# Side-chain changes in a minibinder against a DDE Tnp4 domain-containing protein

The target was a bacterial DDE Tnp4 domain-containing protein.

Target sequence: MNVGTVFRWKDFPDPRDGGVKARWFIYLGDSGYLSQVLIAYPCTTTSQINHFQDGGDRRSHDHYLFKKSPKSPFEEDCILDFDEPPHTPRKSSLENNLSIEEKGELDEQTLRMIYNRVCRSRTYSKVILMDIHESFNKAGITGLKKPK

Starting binder sequence: GEEEREEVERRAEEILARIRQLIRQVSEDDAAFLAEIYRAVVYFIQGEFNVDDLEESAEYFKHMAKYYSPSARRKAEVVIRMMEALLEFARRQ

Co-folded model of the target and the binder:
């Protein structure tokens, strides 16, 4: 799994709603070998687009709409919500996991946009942003401004 | 001067050592939180975080601690208090 990999976690144990359900993610990197525990940084998307439209609960959130297209790894229109707190599973939970389906990779231009939006978010700690910056650099996405 | 910088680094290393002990005493999910605190102190020692960055991080961790188990919260609070003492010393210089 690489920076920019889109994957579906079929039986995602969502700690925020206590259920188990399928969720879609974009892999943004990991905490690296200097971490005491190797943590992965998947960010999630949702098909509940109406929440981000006028009258929706999240209309003021910074977000990006991925339109369904033949070149997109997503199977339907979906939204990345930059104001949703990140998930921090153990990276080992993403490895050898039969519940995970890799769907493809986003292009570099899209990943640079995501990085810049994530860096403006108040829901990502500076630690996580620095780890993401390092992960992008190691993946060859260089020249990114360090988090503020 | 140099003596003060050395003392700041020594205190930061002490925090790292304490986190390494405490990480062994929590669940897998709670360990991620303590590891994030560890990384903040590592970035500080490396010069990637200045005093303001470490202080903002400490405030963020205090806010986030309430979302973790009582055991992990108590352990994080020990480390956060050590961070606050370090920051107080560093700012007096």

All structures and binding outcomes were predicted computationally, and none was measured in the laboratory.

## 1. R39A and Y67R

The mutant carrying R39A and Y67R was predicted to bind more loosely than the starting design, which remained the template. In binder helix 2, R39 had lain against target L34 and S35 and formed a salt bridge with D131. Alanine lost these contacts and only grazed target V127, which also lost its packing with binder Y43. Position 67, in helix 3, made no lasting target contact as either residue.

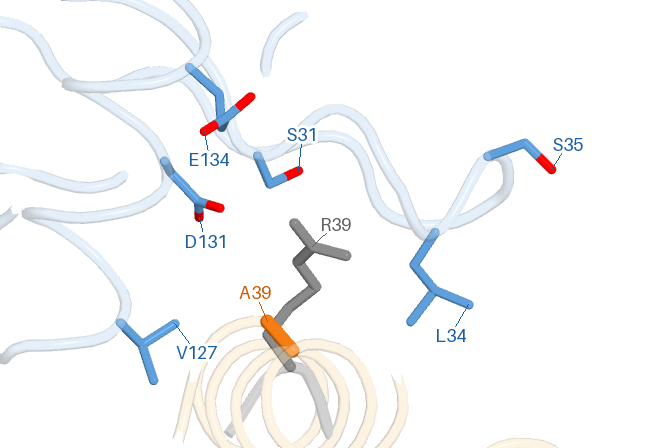
R39A, with the old side chain in gray, the new one in orange, and target residues including L34, S35, V127 and D131 in blue. The close-ups each come from a single predicted structure, whose polar contacts are dashed; some don't hold up in repeat predictions, and the text doesn't count them.

## 2. R39A

With R39A alone, the complex was predicted to form far less readily. The short, neutral side chain again gave up target L34, S35 and D131, suggesting that this site needed reach, charge or both. The milder loss in mutant 1 hinted that Y67R had partly compensated, although no contact explained how.

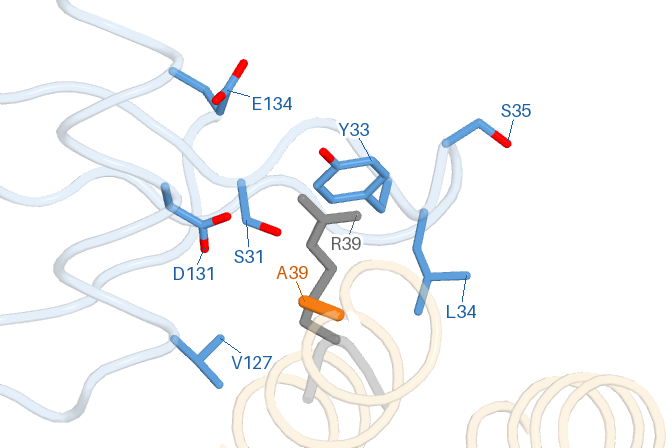
R39A beside target L34, S35, V127 and D131.

## 3. A40T

For A40T, the prediction was much looser binding. Both alanine and threonine made only glancing contact with target V127, so the contacts did not account for the loss. Threonine is β-branched and less suited to helices than alanine, and it may have strained helix 2.

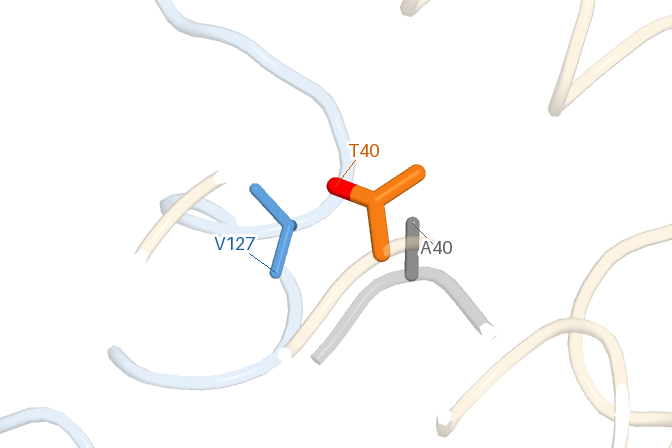
A40T next to target V127.

## 4. R39Q

The computed outcome of R39Q was a loss of target engagement. Glutamine rested against target V127, but lost arginine's contacts with L34 and S35 and its salt bridge with D131. A fairly long polar side chain apparently could not stand in for a positively charged one.

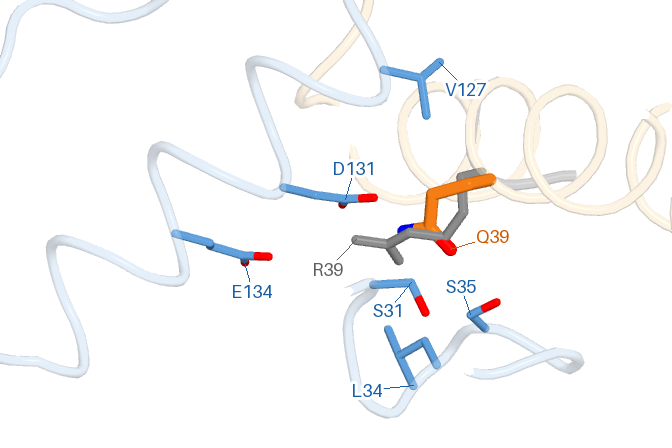
R39Q with target L34, S35, V127 and D131.

## 5. Y60F and Y67R

The mutant combining Y60F and Y67R was predicted to bind more tightly, and it became the template. In helix 3, Y60 had contacted target S125, whereas phenylalanine lay along T123, Y124 and S125. Removing the hydroxyl may have let the ring settle more closely against this loop. Binder R67 brushed target P85, and binder Y38 gained contact with target L34. Neither change was tested alone, so the gain could not be assigned to either.

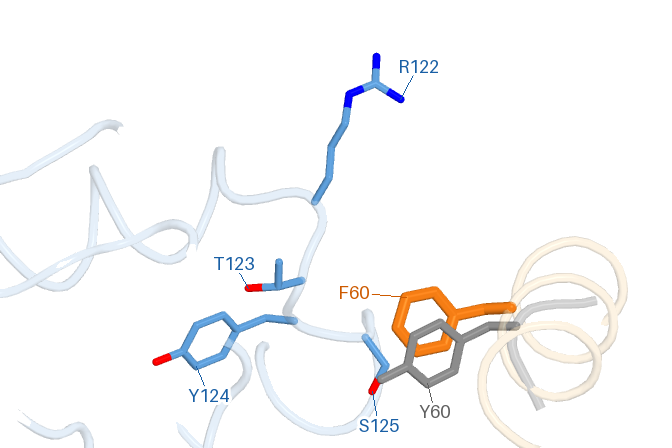
Y60F alongside target R122, T123, Y124 and S125.

## 6. S57Q

After S57Q, the complex was expected to form about as readily as before, and the change was not kept. The helix 3 serine had made no persistent target contact, while glutamine lay against target K126 and hydrogen-bonded to its backbone. Binder E48 also gained contact with target M130. These gains may have been offset as binder Y38, D53 and F60 lost packing with target L34, K126 and Y124, respectively.

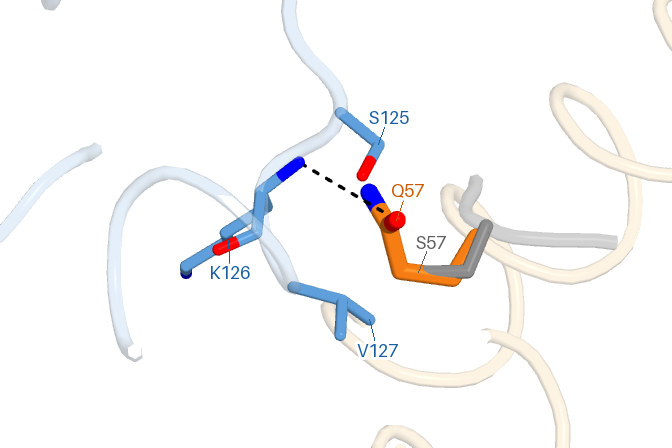
S57Q near target S125, K126 and V127.

## 7. Q46E and F49L

With Q46E and F49L together, modelled binding was much looser. Binder loop residue F49 had lain against target K126 and V127. Leucine retained K126 but exchanged V127 for M130, and binder D53 lost its packing against K126. Position 46, in helix 2, had no stable target contact before or after. This mutant alone could not separate the smaller loop residue from the added negative charge.

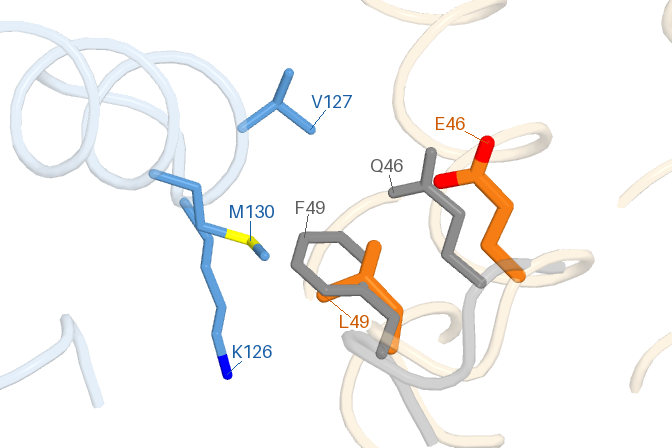
F49L and Q46E with target K126, V127 and M130.

## 8. R20S

R20S left predicted target engagement essentially unchanged and was not carried forward. In the template, this helix 1 arginine only skimmed target S35, and serine made no sustained contact. The long, charged side chain therefore seemed to contribute little.

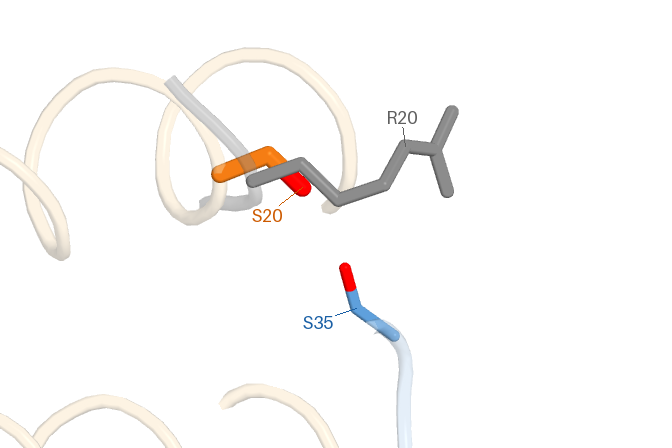
R20S near target S35.

## 9. R39F

The R39F mutant was predicted to be a far looser binder than the template. Phenylalanine preserved contact with target L34 and V127 and added S35, but could not form the salt bridge with D131. Binder Y38 also lost contact with target L34. Hydrophobic packing appeared to be a poor substitute for the charge pair.

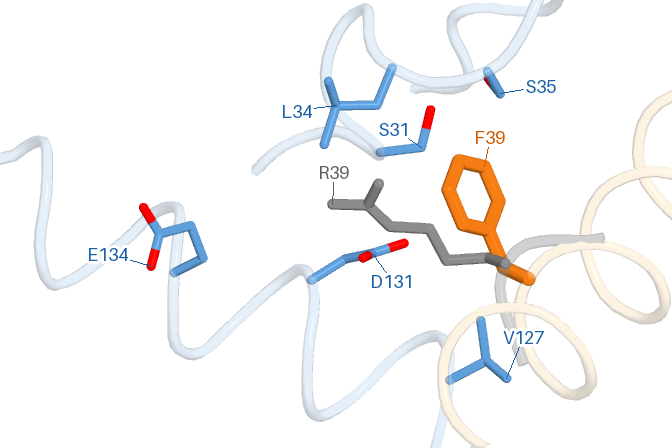
R39F among target L34, S35, V127 and D131.

## 10. E28N and R39Y

With E28N and R39Y, the complex was expected to form much less readily. In helix 2, N28 lost the contact that glutamate had made with target R90. Y39 hydrogen-bonded to target S31, S35 and the V37 backbone, and nestled among target S31, L34, S35 and I39. However, the salt bridge with target D131 disappeared, as did that between binder E48 and target K146, and binder R67 came close to the like-charged target R16. Poorer electrostatics may have outweighed the new contacts, but the share of each change was unresolved.

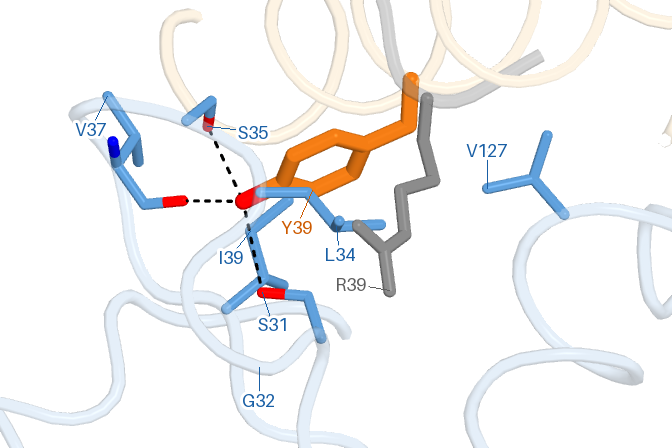
R39Y with target S31, L34, S35, V37 and I39.

## 11. E28V and D53Y

For E28V with D53Y, the prediction was far weaker binding. V28 maintained contact with target R90. In helix 3, Y53 still lay against target K126 and hydrogen-bonded to the backbone of P147 and K148, but aspartate's salt bridge with K126 was gone. Binder E56 paired with that lysine instead, while binder Y38 and Y43 lost packing with target L34 and V127, respectively. The new contacts apparently did not compensate, and either change could have been responsible.

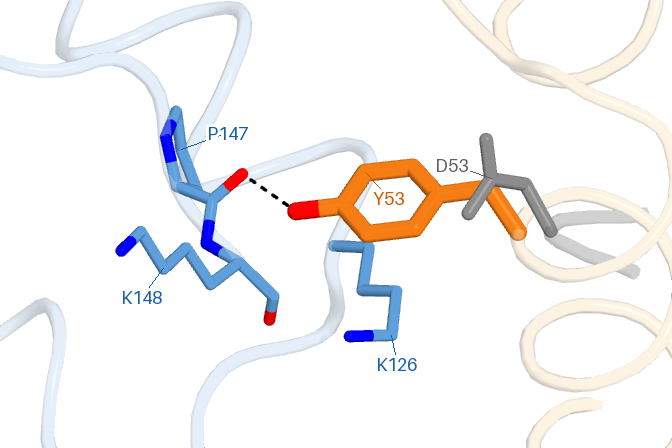
D53Y beside target K126, P147 and K148.

## 12. F49L

The predicted outcome of F49L alone was a loss of engagement. As in mutant 7, leucine traded target V127 for M130, and binder D53 lost packing with target K126. The broad aromatic ring probably fitted this stretch of target helix better. The loss was smaller than in mutant 7, implying that Q46E had added a penalty there despite lacking a stable contact.

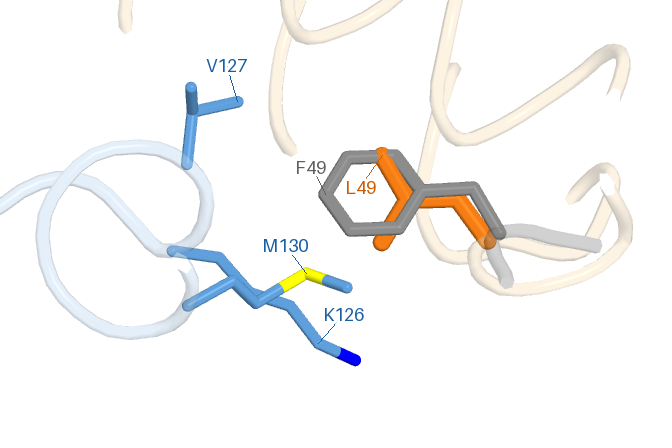
F49L against target K126, V127 and M130.

## 13. Y38K and Y43E

The mutant carrying Y38K and Y43E was predicted to bind far more loosely, and it could not be placed reliably on the target, so its contacts were unknown. In helix 2 of the template, Y38 had touched target L34, while Y43 had covered target V127 and M130 and hydrogen-bonded to D131. Charged residues plausibly suited these hydrophobic surfaces poorly, and glutamate may have repelled D131, but the two changes were not tested separately.

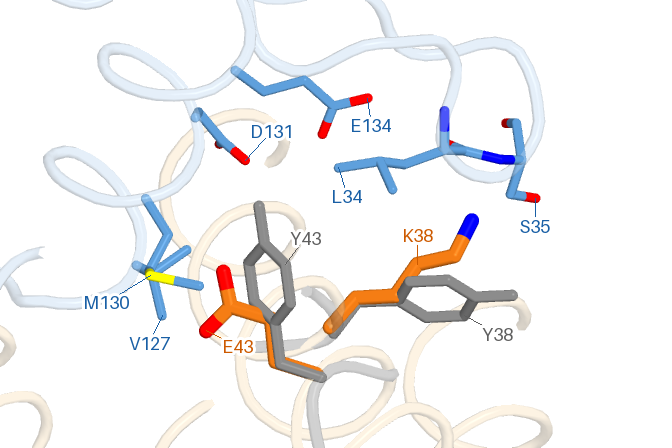
Y43E and Y38K, with the mutant superimposed on the template's pose, near target L34, V127, M130 and D131.

## 14. R39K

With R39K, the complex was predicted to form more readily, and this mutant became the template. Lysine kept the salt bridge with target D131 and the contact with V127, exchanged L34 for S35, and added a hydrogen bond to the S31 backbone. Binder V42 replaced Y38 against target L34, and binder E48 gained contact with target M130. Unlike the earlier replacements at this position, lysine preserved the positive charge, and its compact amino group may have fitted between S31 and D131 better than arginine's broad guanidinium.

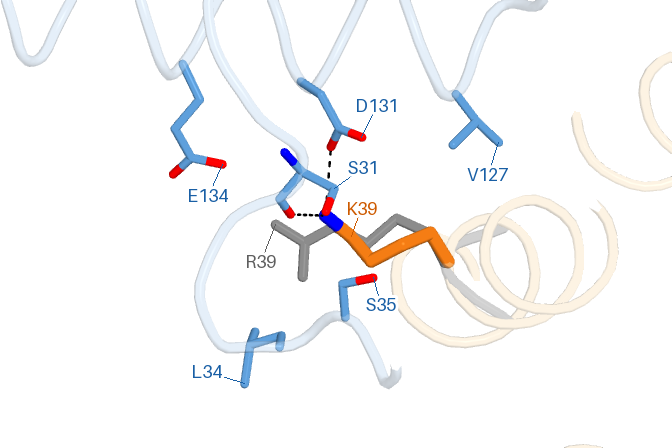
R39K with target S31, L34, S35, V127 and D131.

## 15. D53W

For D53W, modelled binding was looser than that of the template. Tryptophan spread across target K126, M130, P147 and K148 but gave up the salt bridge with K126, which again paired with binder E56. Together with mutant 11, this suggested that an acid at position 53 was worth more than a larger contact surface.

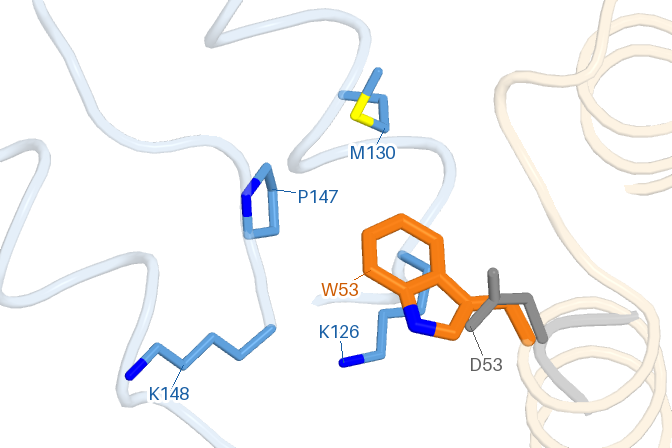
D53W among target K126, M130, P147 and K148.

## 16. E48F

E48F made no clear difference to computed engagement, and the template was retained. The loop glutamate had contacted target M130 and formed a salt bridge with K146, whereas phenylalanine merely brushed M130. This charge pair thus appeared dispensable, perhaps because it joined two flexible loops.

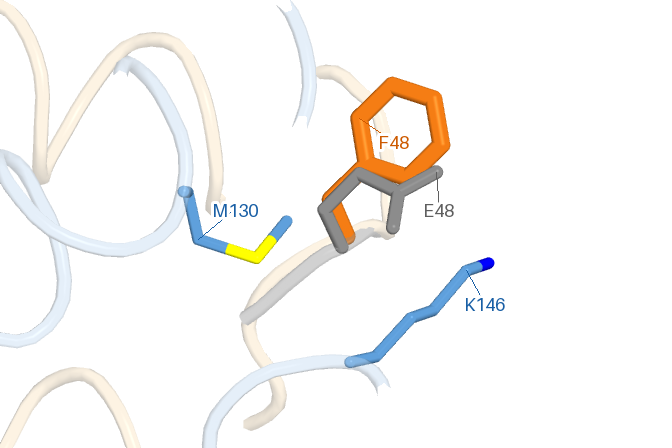
E48F near target M130 and K146.

## Final design and interface preferences

The best design was mutant 14, which carried R39K, Y60F and Y67R. It was predicted to bind far better than the starting design, and its interface was modelled with confidence.

Final binder sequence: GEEEREEVERRAEEILARIRQLIRQVSEDDAAFLAEIYKAVVYFIQGEFNVDDLEESAEFFKHMAKRYSPSARRKAEVVIRMMEALLEFARRQ

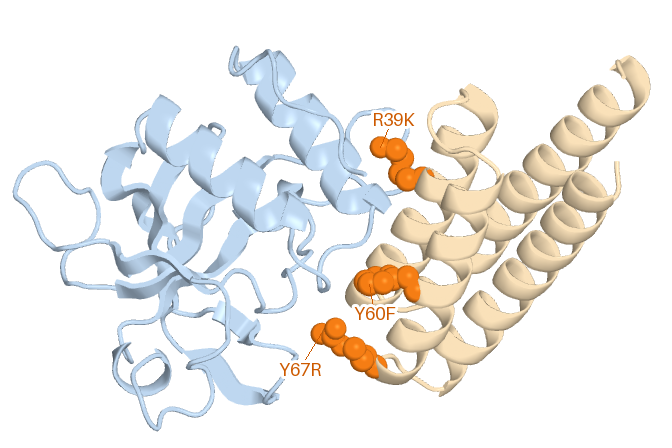
The final complex, with the target in pale blue, the binder in pale orange, and the side chains changed by R39K, Y60F and Y67R as orange spheres.

The predictions favored a binder whose helix 2 spanned the target's S31–I39 loop and its K126–D131 helix. The clearest preference was for a positive charge at binder position 39, facing target D131, with lysine ahead of arginine. They also favored aspartate at 53 opposite target K126, and phenylalanine at 49 against target K126, V127 and M130. Paired changes supported tyrosines at 38 and 43, and F60 along target T123–S125 together with R67. Binder I23, A32, A35, E36 and V42 also contacted the target but were never varied.

The predictions argued against neutral residues at 39, large aromatics at 53, leucine at 49, threonine at 40 and probably glutamate at 46. Positions 20, 48 and 57 each tolerated the one replacement tried. Overall, they favored preserving the charge pairs made by positions 39 and 53 over adding contacts at their expense.